# A nanobody on the strands and helix of a Brix domain protein

The surface covered by this nanobody combined exposed β-strands, their adjoining loops and one face of a helix, with hydrophobic side chains lying among charged ones. It belonged to the Brix domain-containing ribosomal biogenesis protein of Methanotrichaceae.

Target sequence: MRFTTSRRPSPRARRFGRVLANYFGARYMTRGKSGLEDGDEVWMVVVEGSGGPAGLARRSGGEERILRFSAVQEGGAKRLTRKRAAVVGSGKAAAEVAEFFGLDLSPTASEGRLVRVQDGTIDLVDDGDLILRLEI

Starting nanobody: EVQLVESGGGVVQPGRSLRLSCAASGFTISDYLMSWVRQAPGKGLEWIGDIGRRGSTLYNPSLKSLVTISRDDSTNTLYLQMNSLRAEDTAIYYCAKLSVGPVPRPDLWGKGTLVTVSS

Folding the sequences together gives this model.
Amino acid sequence: MRFTTSRRPSPRARRFGRVLANYFGARYMTRGKSGLEDGDEVWMVVVEGSGGPAGLARRSGGEERILRFSAVQEGGAKRLTRKRAAVVGSGKAAAEVAEFFGLDLSPTASEGRLVRVQDGTIDLVDDGDLILRLEI
Amino acid sequence: EVQLVESGGGVVQPGRSLRLSCAASGFTISDYLMSWVRQAPGKGLEWIGDIGRRGSTLYNPSLKSLVTISRDDSTNTLYLQMNSLRAEDTAIYYCAKLSVGPVPRPDLWGKGTLVTVSS
């Protein structure tokens, strides 16, 4: 899984992509003039709206799926070590998020690196610290 | 009786503009995330953009400067404005209603309208 942006991204989109790559233990790739590499790679492309990052396009094979959000709240700066994330939450929304990121669904996990899916939000948490909040 | 019907396609010259319509029946389009998608000959589906319940739009970055999505709630109609058309814009254009959730998927499609850009 690799993170990137469109060509000529805003500073906010570039920072958002790098935070995501670091959180998920993935590479961030600066977008060049060439298209994205084909093959077995999963690409996560930051999509910008009028007010900054507003979506994340997952490209795999010939398929594209888009996680959409209305706002992004950044937590405080934190140095992240490499960890596996798990998705916590219930119902179809949590399962969709788990599938989207290729992560395990762990409905009752309370510690570690957790992608917490709740009504109207997806919180990227690390050992109790909020890294990013995606409002949906 | 729930359906989406696209119209406004046809043969146009390069450099021209075209507006496509998508009429919805059996549901209220402002209750859902609505999308435009196209398929060029021999290619896969390409997402063009979405319009949300409150009218906010999100576009494929490669098309952002060339397209505008709008909605008329009084006629329950979705629109796609395309400018500076080129041969590579030749495709079947579809509108779609998206499912509810953080990663929505199309759950209702129109039949499509063909746009051919040719000199």
């Amino acid at each position: 899984m690799r993170f990137t942006t469109s060509r000529r991204p805003s500073p906010r989109a570039r920072r958002f992509g790098r935070v995501l790559a670091n959180y998920f233990g993935a590479r961030y790739m600066t977008r060049g003039k060439s298209g994205l590499e084909d093959g077995d790679e999963v690409w996560m492309v930051v999509v910008e709206g009028s007010g900054g990052p507003a979506g994340l396009a997952r490209r795999s094979g010939g398929e594209e799926r888009i996680l959409r959000f209305s706002a992004v709240q950044e937590g405080g700066a934190k140095r992240l070590t490499r960890k596996r994330a798990a998705v916590v939450g219930s119902g179809k929304a949590a399962a969709e998020v788990a599938e989207f990121f290729g992560l395990d669904l762990s409905p009752t996990a309370s510690e570690g690196r957790l992608v917490r899916v709740q009504d109207g939000t997806i919180d990227l948490v690390d050992d109790g610290d909020l890294i990013l909040r995606l409002e949906i | 009786e729930v359906q989406l019907v696209e119209s406004g396609g046809g043969v146009v010259q390069p450099g021209r503009s075209l507006r496509l319509s998508c009429a919805a029946s059996g549901f209220t389009i402002s209750d859902y995330l609505m999308s435009w998608v196209r398929q060029a000959p021999g290619k896969g589906l390409e997402w063009i953009g979405d319009i949300g319940r409150r009218g906010s739009t999100l576009y494929n970055p490669s098309l952002k400067s060339l397209v505008t999505i709008s909605r008329d709630d009084s006629t329950n109609t979705l629109y796609l404005q395309m400018n500076s058309l080129r041969a590579e814009d030749t495709a079947i254009y579809y509108c779609a209603k998206l499912s509810v959730g953080p990663v929505p998927r199309p759950d209702l499609w129109g039949k499509g309208t063909l746009v051919t850009v040719s000199s």

All structures and effects on binding described here were predicted by a model, not measured in a laboratory.

Residues are numbered sequentially along each chain, and every mutation was in the binder. At the start, its CDR3 lay against the target helix bearing A93, E96, V97 and F100. Binder W47 and L58 covered the strands around target V47, while binder L33 and D50 met target R68. Each candidate was compared with the baseline, the best design up to that point.

## 1. Position 103

The first mutation was V to W at position 103, in CDR3, where valine rested against target R65, L67 and F100. The candidate was far inferior by the score and was set aside. The model could not place it reliably on the target, possibly because the indole ring needed more room than the site offered.

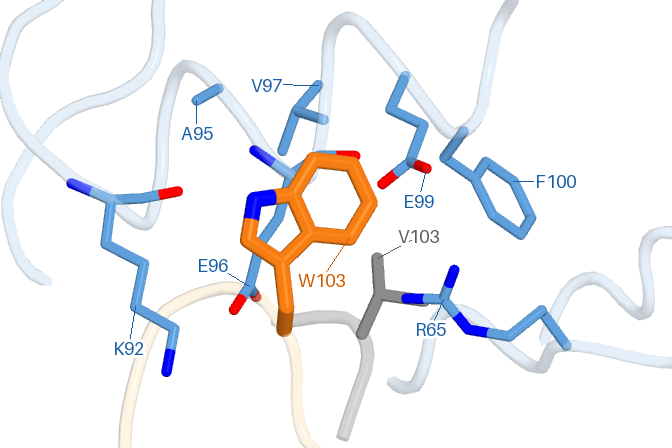
V to W at position 103, overlaid on the baseline pose, with the old side chain gray, the new one orange and target residues including R65, E96 and F100 blue. In every panel, a dashed line is a polar contact in that particular model; some don't hold up in repeat predictions, and the text doesn't count them.

## 2. Positions 50 and 58

Two CDR2 mutations came together, D to N at position 50 and L to G at position 58. The aspartate had formed a salt bridge with target R68, and the leucine had covered target V47 and A54.

This was a much poorer predicted binder, with no dependable binding geometry, and the baseline stood. Asparagine lacks the charge and glycine lacks a side chain, so either loss could have been responsible.

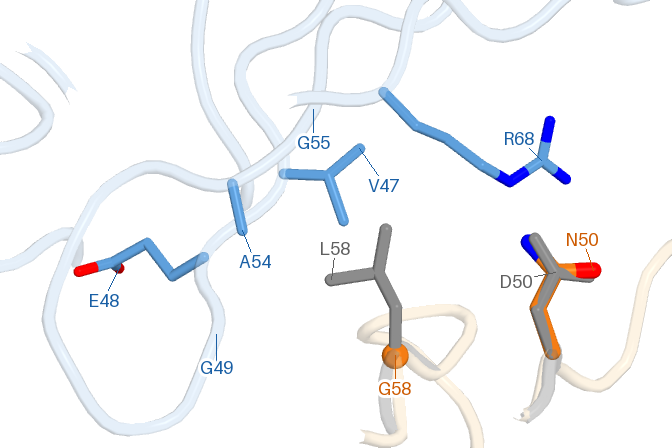
D to N at position 50 and L to G at position 58, overlaid on the baseline pose near target V47, A54 and R68.

## 3. Positions 58, 104 and 105

This candidate combined L to Y at position 58, P to S at position 104 and R to K at position 105. The leucine had contacted target V47 and A54, and the proline had grazed target I66 and R68. The arginine had paired with target E99 while lying against the like-charged R65.

The combination was inferior by the score and was dropped. Its placement was uncertain, leaving a bulkier residue on the strands and a looser CDR3 among the possible causes.

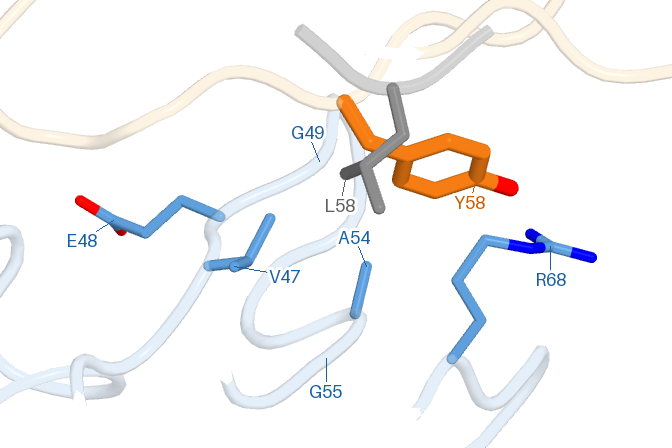
L to Y at position 58, with target V47, A54 and R68.

## 4. Positions 56, 59 and 105

The mutations were S to N at position 56, Y to W at position 59 and R to T at position 105. In CDR2, the serine had made no lasting contact and the tyrosine had only brushed target V47. The CDR3 arginine had lain close to both E99 and R65 of the target.

The candidate was a far better predicted binder and became the baseline. Binder W59 lay against target E48, G49 and S50, with a hydrogen bond between its backbone and that of E48. Binder N56 lightly touched target S50, and binder T105 had no steady partner. Elsewhere, binder T57 gained backbone hydrogen bonding to target S50, and binder L98 reached target R68.

The broad indole probably helped seat CDR2 along the target backbone. Threonine may also have relieved repulsion from target R65 at the price of a salt bridge, but this comparison could not apportion the credit.

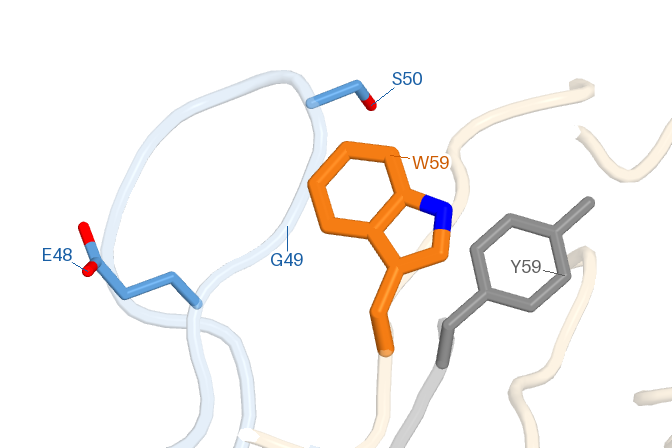
Y to W at position 59, with target E48, G49 and S50.

## 5. Position 103

Next came V to L at position 103. In this baseline, valine touched target R65, L67, E96 and F100, and its backbone was hydrogen-bonded to E96.

Leucine was superior by the score and was carried forward. It kept the same neighbours, though not the hydrogen bond. Binder R54 gained a hydrogen bond to target S70, as did binder K64 to the backbone of target R8, while binder P102 lost contact with target E96. Leucine plausibly filled the space between strand and helix more fully than valine, without the bulk of tryptophan.

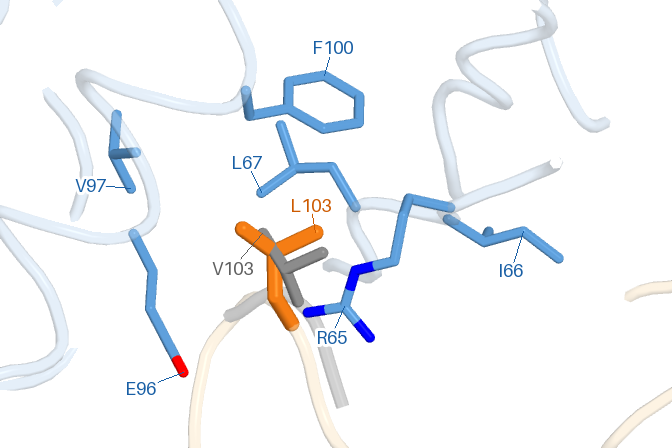
V to L at position 103, among target R65, L67, E96 and F100.

## 6. Position 59

The sole mutation was W to Y at position 59, exchanging the ring that lay along target E48, G49 and S50. The result was a much poorer predicted binder that could not be docked with confidence, so tryptophan stayed. This isolated the importance of binder W59 in this baseline, and suggested that a smaller aromatic ring covered the target loop inadequately.

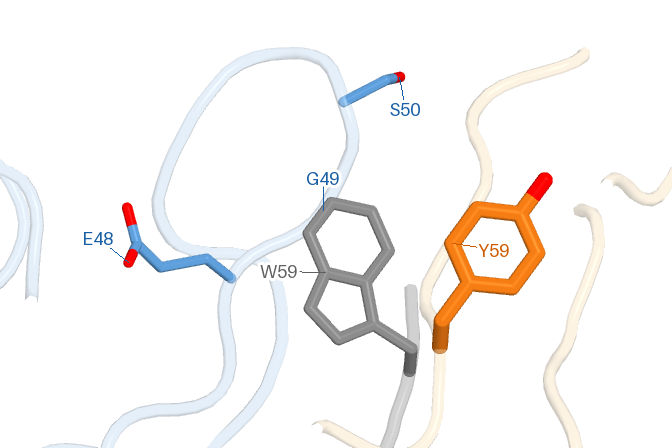
W to Y at position 59, beside target E48, G49 and S50.

## 7. Positions 59, 98 and 102

Here W to Y at position 59 was joined by L to D at position 98 and P to I at position 102. The tryptophan had covered target E48 to S50, and the leucine had skimmed target R68. The proline had contacted target A93, V97 and I136 and shared a backbone hydrogen bond with target R68.

Far inferior by the score, the candidate was discarded. No trustworthy complex emerged. Since the tyrosine alone had caused a large loss, the other mutations could not be judged.

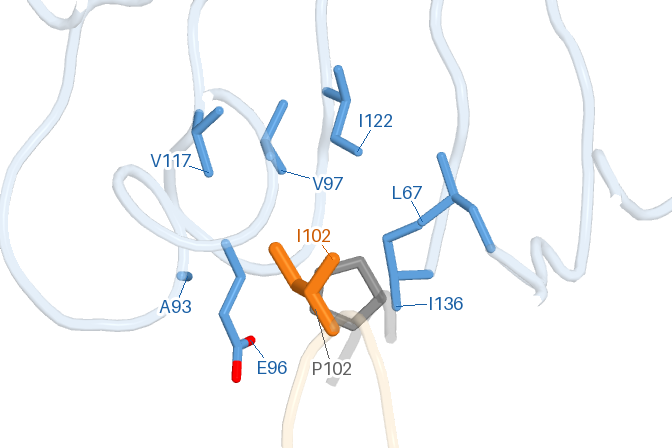
P to I at position 102, with target A93, V97 and I136.

## 8. Position 50

The mutation D to Y at position 50 replaced the salt-bridge partner of target R68. Predicted binding was much poorer, and the aspartate was retained. The candidate's position on the target was unresolved. Both replacements tried at position 50 removed its negative charge, which pointed to the salt bridge, although tyrosine may also have crowded the site.

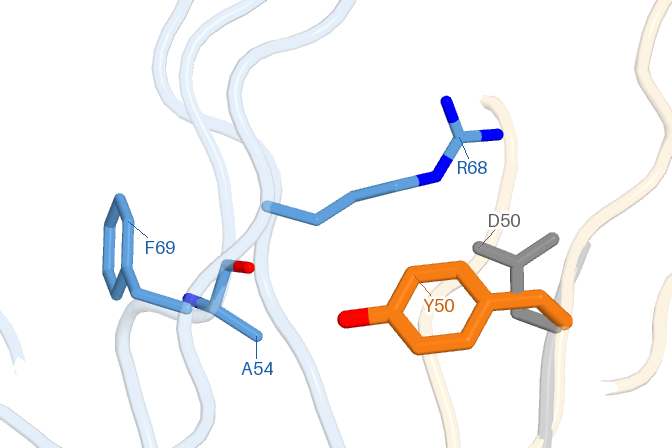
D to Y at position 50, overlaid on the baseline pose near target A54, R68 and F69.

## 9. Position 56

This candidate carried N to P at position 56, where asparagine made only glancing contact with target S50 and S70. It proved far inferior by the score, had no reliable placement and was not kept. Such light contacts hardly explained the loss. Proline restricts the backbone and lacks an amide hydrogen, so it may have distorted CDR2 beside the hydrogen-bonded binder T57.

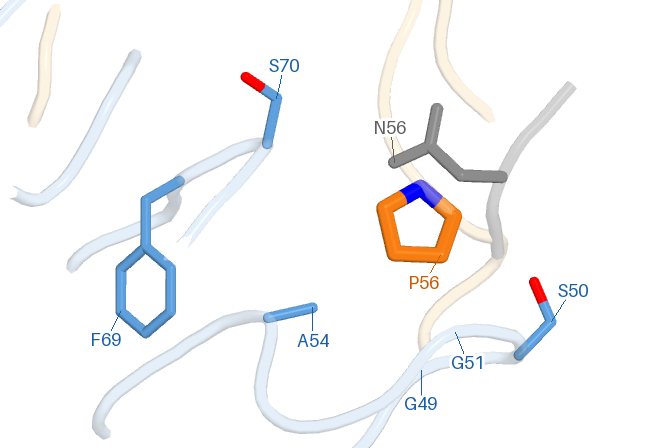
N to P at position 56, near target S50 and S70.

## 10. Positions 98 and 103

Two CDR3 leucines changed, L to K at position 98 and L to M at position 103. The first had just reached target R68, and the second had nestled among target R65, L67, E96 and F100.

The pair gave a much poorer predicted binder, leaving the baseline unchanged. Its contacts could not be established. Lysine may have been repelled by target R68, or flexible methionine may have fitted less snugly than leucine.

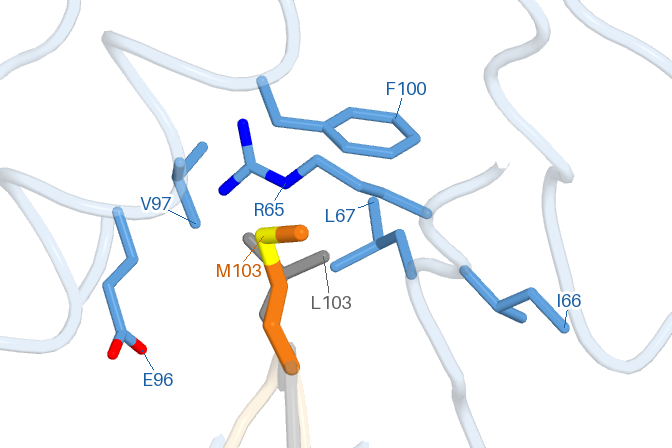
L to M at position 103, with target R65, L67, E96 and F100.

## 11. Position 103

The mutation L to R at position 103 altered the same contact with target R65, L67, E96 and F100. By the score it was far inferior, and leucine remained.

The arginine touched target E96 but brought its positive charge near target R65, and the nanobody shifted. Target R68 lost its contact with binder L33 and its backbone bond to binder P102, and target S70 lost its bond to binder R54. Repulsion and lost hydrophobic contact apparently outweighed any attraction to the glutamate.

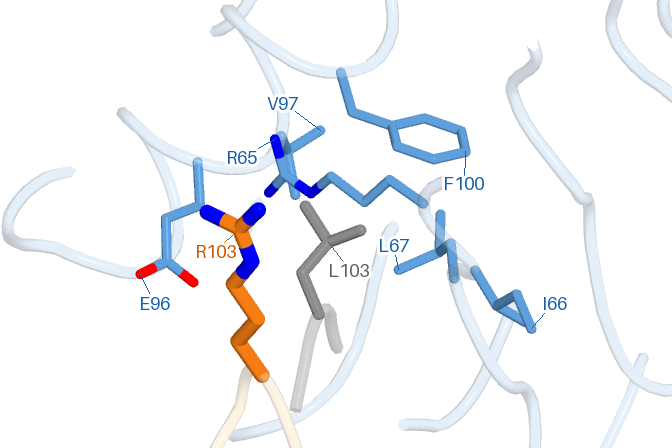
L to R at position 103, with target R65, L67, E96 and F100.

## 12. Positions 33, 54 and 58

This candidate had L to E at position 33, R to Q at position 54 and L to Q at position 58. Binder L33, in CDR1, had leaned on target R68, binder R54 had hydrogen-bonded to target S70, and binder L58 had covered target V47 and A54.

It was a far poorer predicted binder, without a convincing docked arrangement, and was rejected. Trading two hydrophobic contacts for polar side chains was a plausible cause, though no mutation was tested alone.

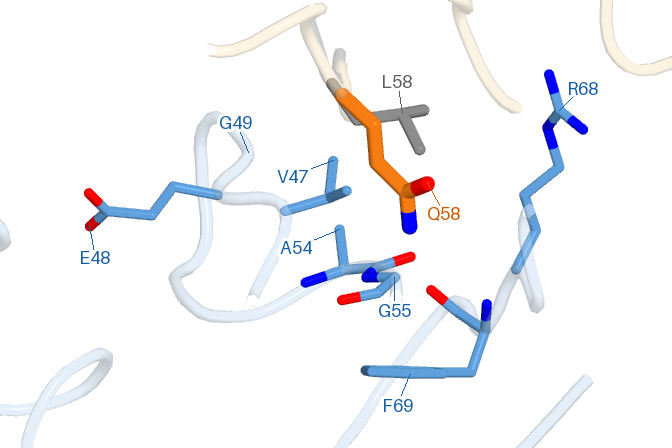
L to Q at position 58, overlaid on the baseline pose near target V47, A54 and R68.

## 13. Positions 58, 102 and 103

The mutations were L to N at position 58, P to I at position 102 and L to I at position 103. On the target, the first site had touched V47 and A54, the second R68, A93, V97 and I136, and the third R65, L67, E96 and F100.

The candidate was far inferior by the score, and the baseline held. With no credible complex to inspect, the cause stayed open. Asparagine may have suited the hydrophobic patch poorly, or adjacent β-branched residues may have reshaped CDR3.

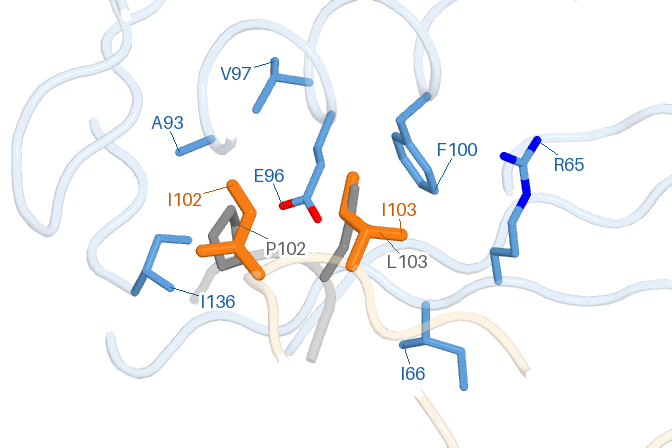
P to I at position 102 and L to I at position 103, with target A93, E96, V97 and F100.

## 14. Positions 33 and 54

Here L to Y at position 33 accompanied R to F at position 54. The leucine had rested on target R68, and the arginine had donated a hydrogen bond to target S70.

This was a better predicted binder and became the baseline. Binder Y33 lay against target R68, while binder F54 and N56 met target S70. New hydrogen bonds joined binder R53 to the backbone of target I136, and binder T57 to target S50. Binder P61 lost contact with target V45 and V47, and binder K64 lost its bond to target R8.

Aromatic rings offer flat surfaces that often suit arginine, and they may have settled the neighbouring loops here. Either mutation could have supplied the gain.

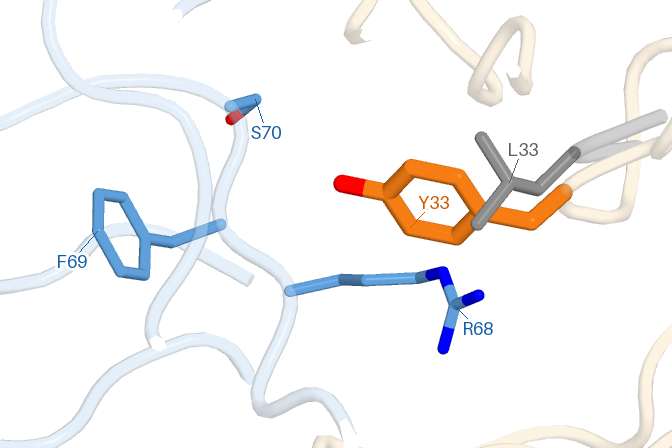
L to Y at position 33, with target R68, F69 and S70.

## 15. Positions 102 and 103

This candidate paired P to L at position 102 with L to H at position 103. In the baseline, the proline touched target A93 and I136 and was backbone-bonded to target R68, while the leucine contacted target L67, E96 and F100.

It was far inferior by the score and was not adopted. Binder L102 reached target L67, E96, V97 and I136 but lacked the backbone bond, and binder H103 kept only target F100. Target R68 gained contact with binder L58 but lost binder L98 and P104, and a hydrogen bond from the backbone of binder T57 to target S50 disappeared. Losing proline's rigidity, adding histidine's polarity, or both may have unseated CDR3.

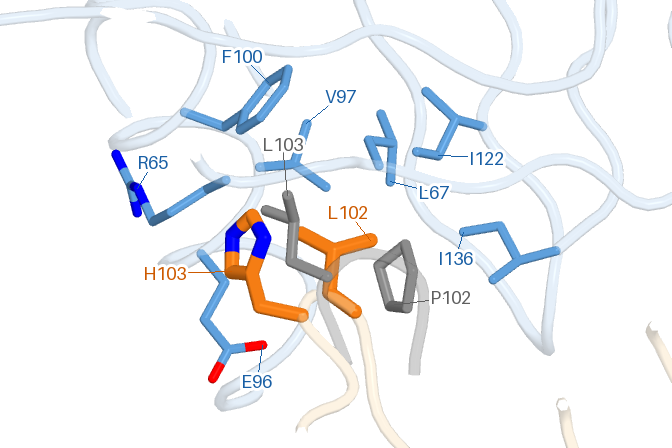
P to L at position 102 and L to H at position 103, with target L67, E96, V97, F100 and I136.

## What the target surface favored

Candidate 14 was the best of the series, a far better predicted binder than the start, with a confidently modelled interface. It differed from the start in carrying Y33, F54, N56, W59, L103 and T105.

Final nanobody: EVQLVESGGGVVQPGRSLRLSCAASGFTISDYYMSWVRQAPGKGLEWIGDIGRFGNTLWNPSLKSLVTISRDDSTNTLYLQMNSLRAEDTAIYYCAKLSVGPLPTPDLWGKGTLVTVSS

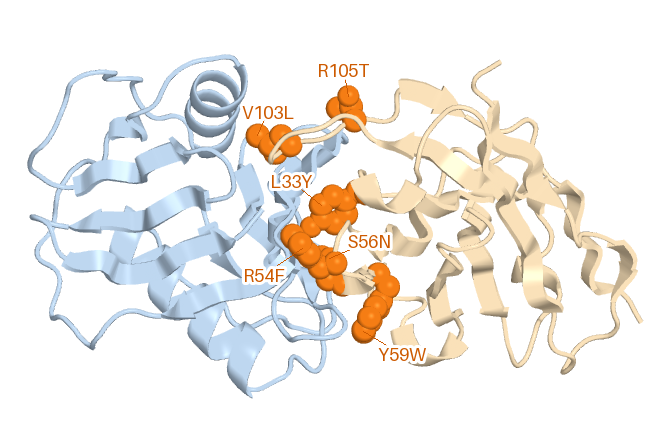
The final complex, with the target pale blue, the binder pale orange and side chains that differ from the start as orange spheres.

The predictions most clearly favored three binder side chains: tryptophan at position 59 along target E48 to S50, aspartate at position 50 opposite target R68, and a medium-sized aliphatic residue, leucine, at position 103 against target L67, E96 and F100. Backbone hydrogen bonds from binder T57, W59 and P102 accompanied this packing.

Combined mutations gave less direct support for a hydrophobic leucine at binder position 58, proline at 102 and the aromatic pair at 33 and 54. In the favored arrangement, binder Y33, L98 and P104 surrounded target R68 with uncharged surface while binder D50 supplied the countercharge.

The predictions disfavored a very large or positively charged residue at binder position 103, a smaller ring at 59, proline at 56 and replacement of the acid at 50. Every candidate that altered binder L58 or P102 also fell behind, although always in the company of other mutations.